# Designing a nanobody against an ABM domain-containing protein

The target is an ABM domain-containing protein from Alphaproteobacteria: MAIMMISDVAGQSVEGYERVLETVQPHYADAQGFLMHSAHATEGGWRIVEVWESREDAGRFFAQHVAPNLPKGIQPKARFESLHTLVRR

The starting nanobody, numbered sequentially along its chain: DVQLQESGGGLVQAGGSLRLSCAASGSIKDFIVMGWWRQAPGKEREFVARIETNGDKGLADSVKGRFTISIDSAENTLALQMNRLKPEDTAVYYCFAFKGLLYWGQGTQVTVSS

Backbone model:
């Protein structure tokens, strides 16, 4: 059952987000269980919303590709929600 | 709040072996993924190895065949066996664990001399 991972990234800037995305984005095409990535600015930083087939798939990608490339002092806080329904194009 | 403590670092000759350990204050099986990063002086952090709750493992290409990652549930520790060490493996090695938040330890220095 698909899951939604919501990450709040306090202190992240648009430039910081885009720099990480530039490095990480090429890896999504081959990422096991990846379904969707979206992001938007918040008053305190950035929010990332992703959909994955499992928490393990999301955690694997995060540990390998995202976390090593985060700016100094940036620690995302992520939570997981099981999706009852996922409708895609 | 989770605390991770690395140990087992040190100085070793090229071709030698070291075993790193990471002790966790909480149950190690509660994490989605655990593993090791390393950072050499003046370089970015580099992924080394991971192990997932379901037992799946992944290693960086630069260490495949030489490093082995494992969990000891009885000791509540994560281990990294490093064989055939090379000077380019010289770095501070950090244990990490992810369960919504990302935790990492203080690091342990590994120095490989030629």

All structures and binding effects here are computed predictions, not experimental measurements.

## The CDR2 and CDR3 loops

The binder's Glu52, in CDR2, packs against the target's Arg60 and forms a salt bridge with it. What does the swap E52Q do?

Result: Predicted affinity increases, and this mutant becomes the best design so far. Gln52 gives up the salt bridge and hydrogen-bonds to the backbone of the target's Glu56. Removing a negative charge near that acidic residue may help.

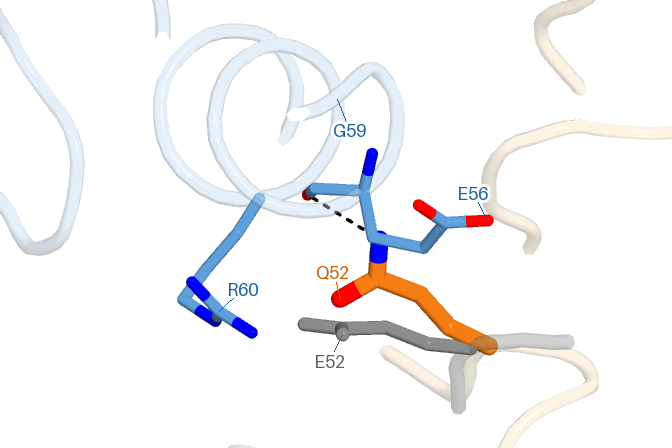
E52Q beside the target's Glu56, Gly59 and Arg60, with the old side chain gray, the new one orange and target residues blue. The close-ups each come from a single predicted structure, whose polar contacts are dashed; the text counts only contacts that most of the models share.

In CDR3, the binder's Gly100 makes a backbone-to-backbone hydrogen bond with the target's Ala78. How does G100Y fare?

Result: Predicted affinity decreases. Tyr100 keeps the bond and its ring gains no contact, so the contacts leave the loss unexplained.

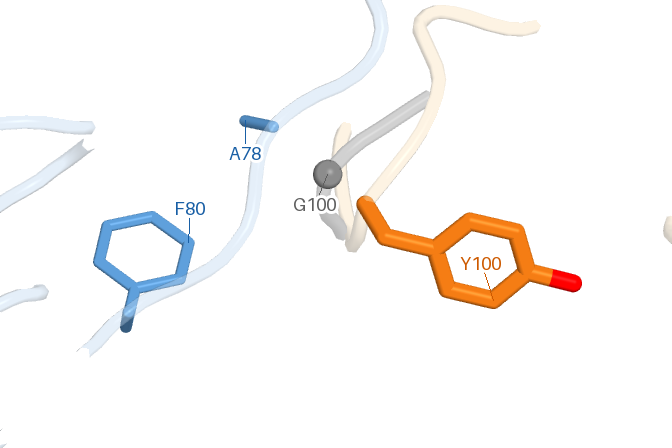
G100Y with the target's Ala78 and Phe80.

Further along CDR3, the binder's Leu102 rests on the target's Phe62, and its backbone hydrogen-bonds to the target's Gln75. What follows from L102Q?

Result: There is a large decrease in predicted affinity, and no reliable complex emerges. A polar amide probably makes a poor substitute for leucine against an aromatic ring.

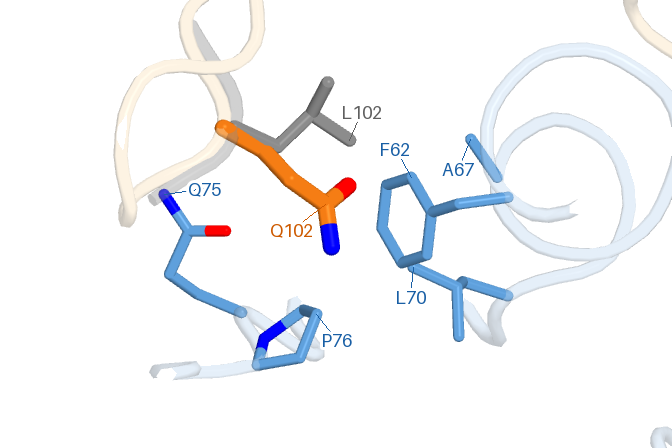
L102Q overlaid on the earlier pose, near the target's Phe62 and Gln75.

The binder's Arg50 packs on the target's Arg60, despite their like charges, and hydrogen-bonds to its Gln64. Binder Asn54 grazes target Glu56, while binder Phe98 lies against target Met5, Phe62 and Phe80. What about R50Q/N54E/F98Q?

Result: Predicted affinity decreases sharply, and the binder's placement becomes uncertain. Losing the Phe98 ring from a hydrophobic patch is a plausible cause, though the swaps cannot be separated.

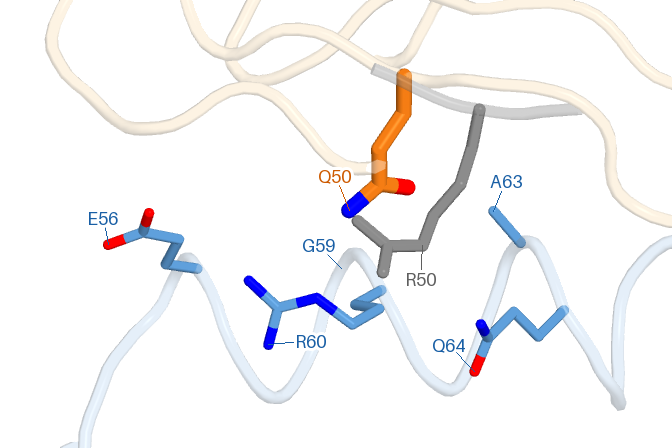
R50Q with the target's Arg60, Ala63 and Gln64.

Between the binder's Gly100 and Leu102, which touch the target's Ala78 and Phe62 respectively, Leu101 packs on the target's Gln75 and Lys77. How does G100S/L101S/L102A compare?

Result: The mutant has no dependable pose, and predicted affinity decreases greatly. Shortening both leucines likely removes much of this loop's nonpolar contact.

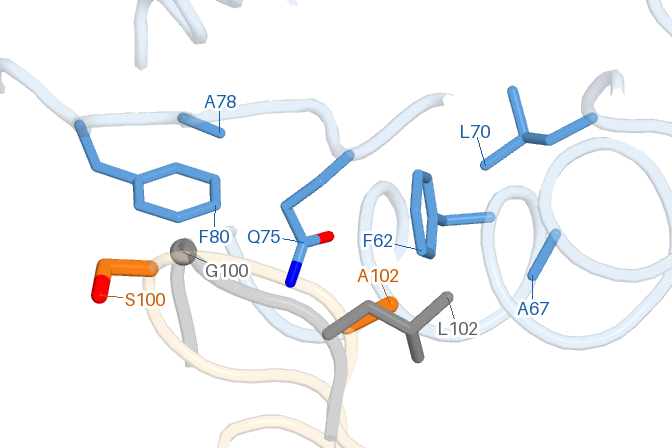
L102A and G100S overlaid on the earlier pose, near the target's Phe62, Gln75 and Ala78.

In CDR1, the binder's Val33 sits against the target's Gly59 and Ala63. What happens in V33K/F98L/L101T, which also changes the binder residues lying on the target's Phe62 and Lys77?

Result: Predicted affinity decreases steeply, again without a trustworthy pose. The mutant puts a charge at a nonpolar contact and trims two hydrophobic side chains, any of which could be responsible.

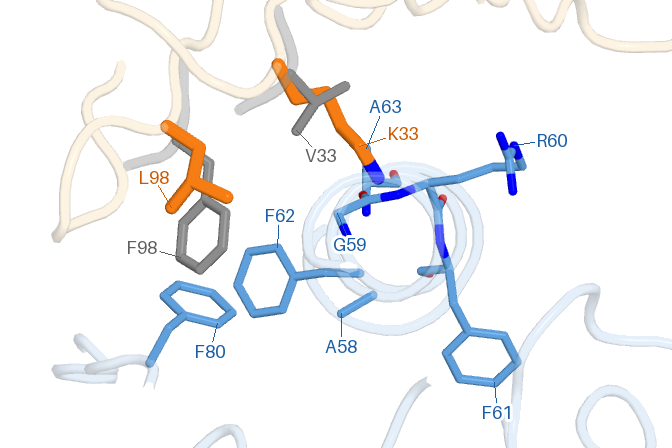
F98L and V33K overlaid on the earlier pose, near the target's Gly59, Phe62, Ala63 and Phe80.

## Position 33 in CDR1

The best design so far still carries only E52Q. What does V33L do to the binder's contact with the target's Gly59 and Ala63?

Result: Predicted affinity decreases. Leu33 touches the same two residues, and the framework gains hydrogen bonds, but the binder's Phe98 loses the target's Met5. The larger side chain may shift how the binder sits.

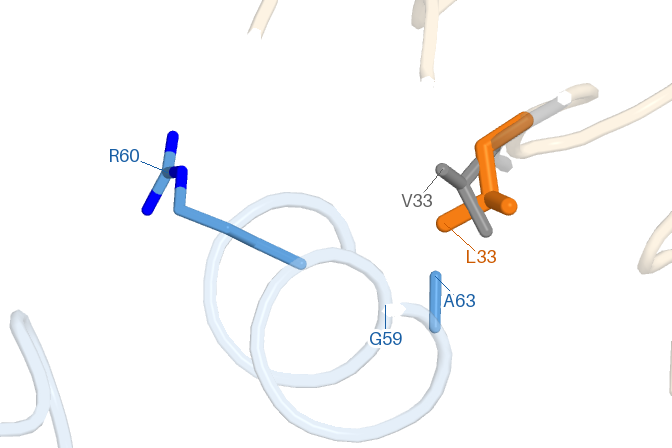
V33L with the target's Gly59, Arg60 and Ala63.

Asparagine is close to valine in size, but polar. How does V33N suit the same two target residues?

Result: A large decrease in predicted affinity follows, although Asn33 hydrogen-bonds to the backbone of the target's Gly59 and still touches its Ala63. One bond probably does not repay the cost of stripping water from an amide.

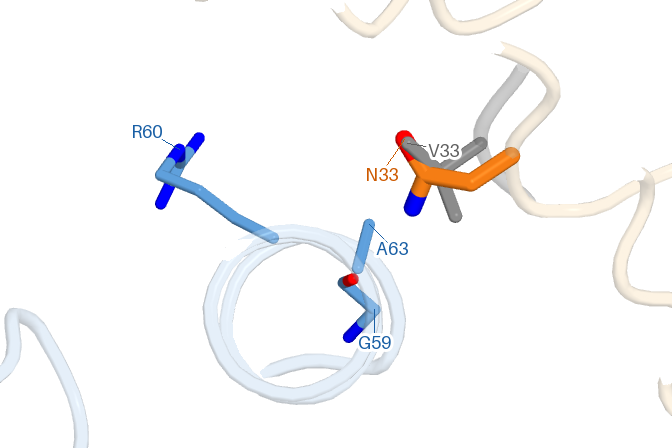
V33N with the target's Gly59, Arg60 and Ala63.

Methionine is nonpolar, long and flexible. What does V33M bring to this spot on the target's Gly59 and Ala63?

Result: Predicted affinity decreases markedly. Met33 keeps both contacts and reaches the target's Arg60, while the binder's Phe98 again leaves the target's Met5. Together, these mutants suggest a tight space suited to a short, nonpolar side chain.

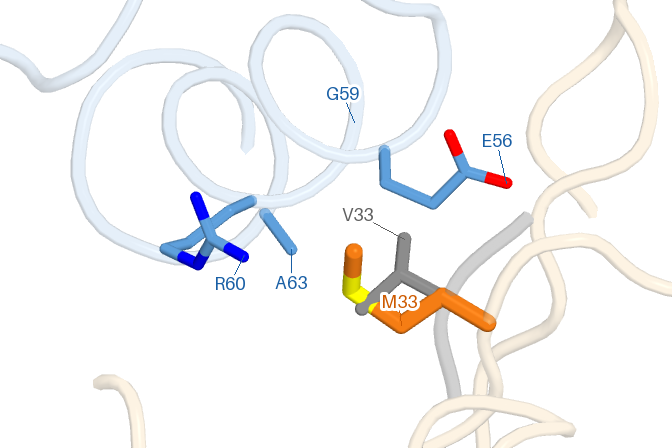
V33M with the target's Glu56, Gly59, Arg60 and Ala63.

## The face of the target's helix

The binder's Gln52 bonds to the backbone of the target's Glu56, and its Asn54 lightly touches the same residue. Its Gly100 pairs with the target's Ala78. What is the effect of Q52L/N54D/G100E?

Result: Predicted affinity decreases. Leu52 trades the hydrogen bond for packing on the target's Glu56 and Arg60, Glu100 keeps the backbone pairing, and Asp54 makes no lasting contact. Repulsion between Asp54 and the target's Glu56 is one possible reason.

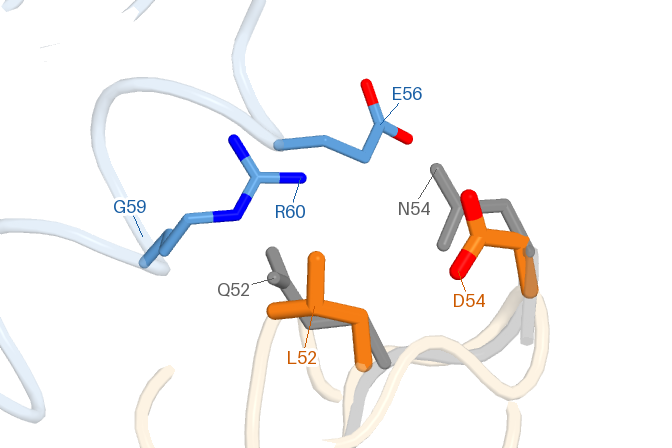
Q52L and N54D with the target's Glu56, Gly59 and Arg60.

The binder's Ile32, in CDR1, packs on the target's Arg55 and Phe80. Its Arg50 still lies by the target's Arg60 and Gln64, and its Gly100 by the target's Ala78. How does I32L/R50Y/G100E fare?

Result: Predicted affinity increases, making this the best design so far. Leu32 adds a contact with the target's Gly59, and Glu100 preserves the backbone bond. Tyr50 packs on the target's Arg60 and Gln64 and hydrogen-bonds to that arginine. Relief of charge repulsion is an appealing explanation, but no swap is tested alone.

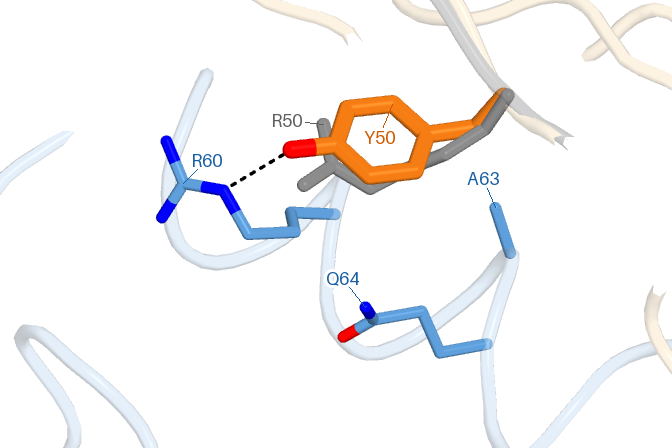
R50Y with the target's Arg60, Ala63 and Gln64.

With Tyr50 now on the target's Arg60 and Gln64, the binder's Val33 still meets target Gly59 and Ala63, and its Asn54 brushes target Glu56. What does V33Q/Y50S/N54K do?

Result: Predicted affinity decreases greatly. Lys54 gains a salt bridge with the target's Glu56, but Ser50 hardly reaches the target, and Gln33 extends to the target's Arg60, as methionine did. Lost ring packing and a poor fit at position 33 probably outweigh the new charge pair.

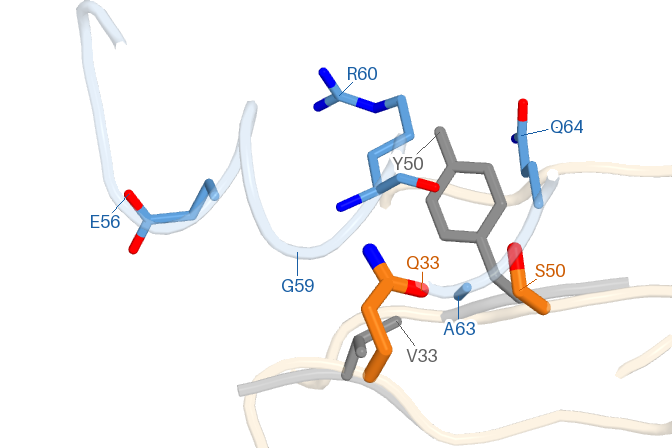
V33Q and Y50S with the target's Gly59, Arg60, Ala63 and Gln64.

## Around the target's Phe62 and Arg60

In the best design so far, the binder's Leu102 packs on the target's Phe62 and Ala67. What happens with L102R?

Result: Predicted affinity decreases. Arg102 keeps the target's Phe62, reaches its Leu70 and Pro76, and hydrogen-bonds to the backbone of its Ile74, but no longer touches its Ala67. There seems to be room for a larger residue, though a charge is probably costly in such nonpolar surroundings.

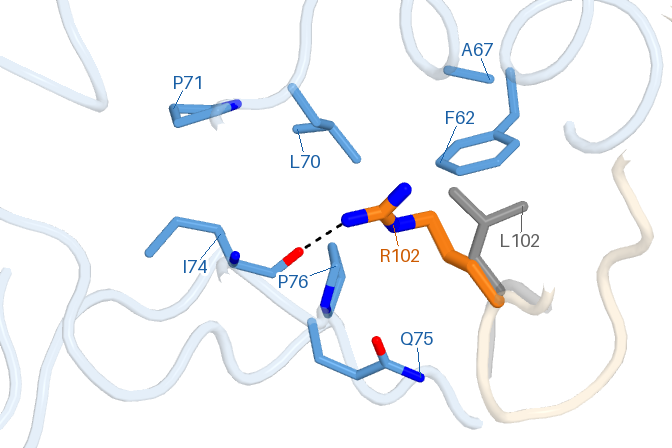
L102R with the target's Phe62, Leu70, Ile74 and Pro76.

The binder's Asp56, in CDR2, forms a salt bridge with the target's Arg60, which Tyr50 also contacts. How does Y50R/D56G/L102G compare, given that it also replaces the leucine on the target's Phe62 and Ala67?

Result: The decrease in predicted affinity is large. Arg50 restores the like-charge pairing, Gly56 loses the salt bridge, and Gly102 keeps only the backbone bond to the target's Gln75. All three could contribute.

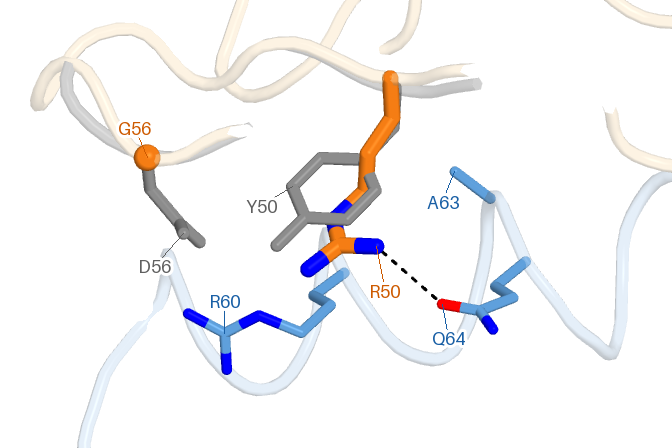
Y50R and D56G with the target's Arg60, Ala63 and Gln64.

What does D56Y do on its own, changing only the binder's salt-bridge partner for the target's Arg60?

Result: Predicted affinity decreases. Tyr56 packs on the arginine, whose hydrogen bond passes from the binder's Tyr50 to its Gln52. Ring packing apparently does not make up for the charge pair here.

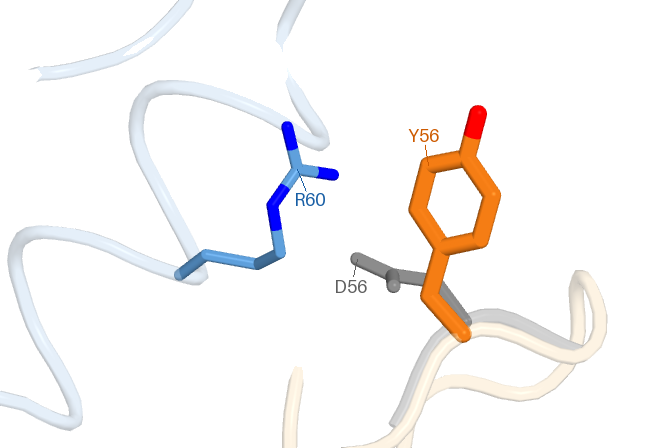
D56Y with the target's Arg60.

In CDR3, the binder's Phe96 covers the target's Ala63, and its Phe98 now touches the target's Met5, Phe62 and Ala78. What comes of D56Q/F96K/F98N, which also alters the acid paired with the target's Arg60?

Result: Predicted affinity decreases sharply, with no credible bound arrangement. Two hydrophobic rings and a salt bridge disappear together, so their separate importance is unknown.

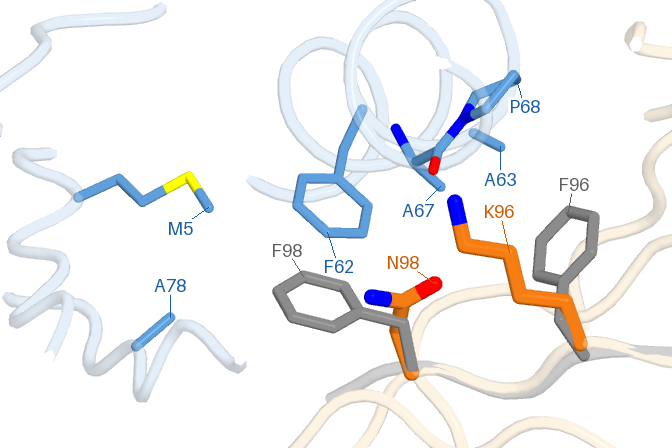
F98N and F96K overlaid on the earlier pose, near the target's Met5, Phe62, Ala63 and Ala78.

The binder's Gln52 packs and hydrogen-bonds at the target's Glu56. Its Lys99 skims the target's Ala78 and Phe80, and its Leu102 lies on the target's Phe62 and Ala67. What does Q52L/K99G/L102Y do?

Result: Predicted affinity increases, and the mutant takes over as the best design so far. Leu52 packs on the target's Glu56 and Gly59, while Gly99 remains peripheral. Tyr102 spans the target's Phe62, Ala67, Leu70 and Pro76 and hydrogen-bonds to the Ala67 backbone. Filling this pocket with an uncharged ring likely helps, although the credit is shared.

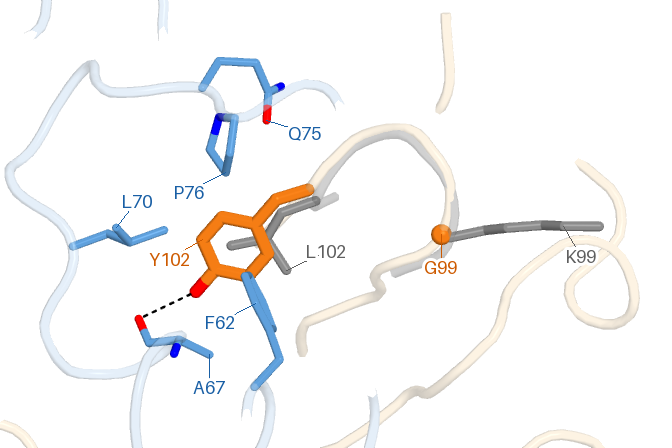
L102Y and K99G with the target's Phe62, Ala67, Leu70 and Pro76.

The binder's Met34, in CDR1, has no stable target contact. Its Glu100 now forms a salt bridge with the target's Lys77, and its Tyr102 hydroxyl can reach the target's Ala67 backbone. How does M34V/E100S/Y102F fare?

Result: Predicted affinity is about unchanged, and these swaps are not kept. Val34 stays off the target, Ser100 loses the salt bridge, and Phe102 fills the same pocket without the side-chain hydrogen bond. Neither polar contact seems essential, though small gains elsewhere could mask a cost.

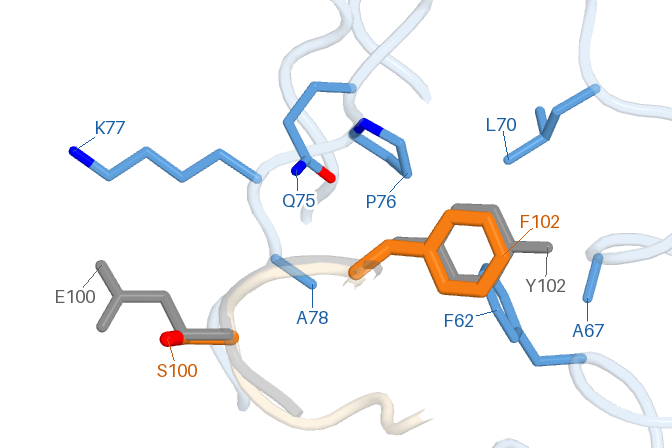
Y102F and E100S with the target's Phe62, Ala67, Pro76 and Lys77.

## The whole interface

The best design overall carries I32L/R50Y/E52L/K99G/G100E/L102Y, with a confidently modelled interface and a large increase in predicted affinity over the start: DVQLQESGGGLVQAGGSLRLSCAASGSIKDFLVMGWWRQAPGKEREFVAYILTNGDKGLADSVKGRFTISIDSAENTLALQMNRLKPEDTAVYYCFAFGELYYWGQGTQVTVSS

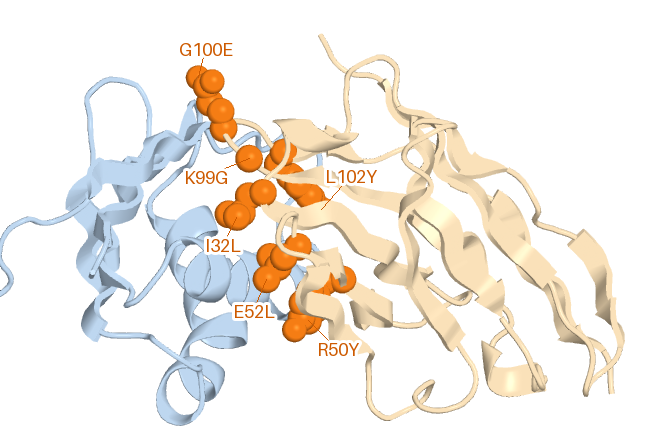
The final complex, with the target pale blue, the binder pale orange and the side chains that differ from the start as orange spheres.

The predictions favor a hydrophobic CDR3. Binder Phe96 covers the target's Ala63 and Ala67, Phe98 meets its Met5, Phe62 and Ala78, and Leu101 lies along its Gln75 and Lys77, although these three are only ever changed in combinations. Position 102 suits tyrosine or phenylalanine in the pocket formed by the target's Phe62, Ala67, Leu70 and Pro76. Position 100 bonds through its backbone and accepts glycine, glutamate or serine.

Along the target's helix, the predictions favor valine at binder position 33, against Gly59 and Ala63, and an acid at position 56, paired with Arg60. The best design adds an uncharged ring at position 50 and leucines at 32 and 52.

The predictions disfavor longer or polar side chains at binder position 33, polar or charged replacements for the CDR3 hydrophobic residues, tyrosine at 100, and probably a positive charge facing the target's Arg60. An extra hydrogen bond or salt bridge is not expected to rescue a poor fit.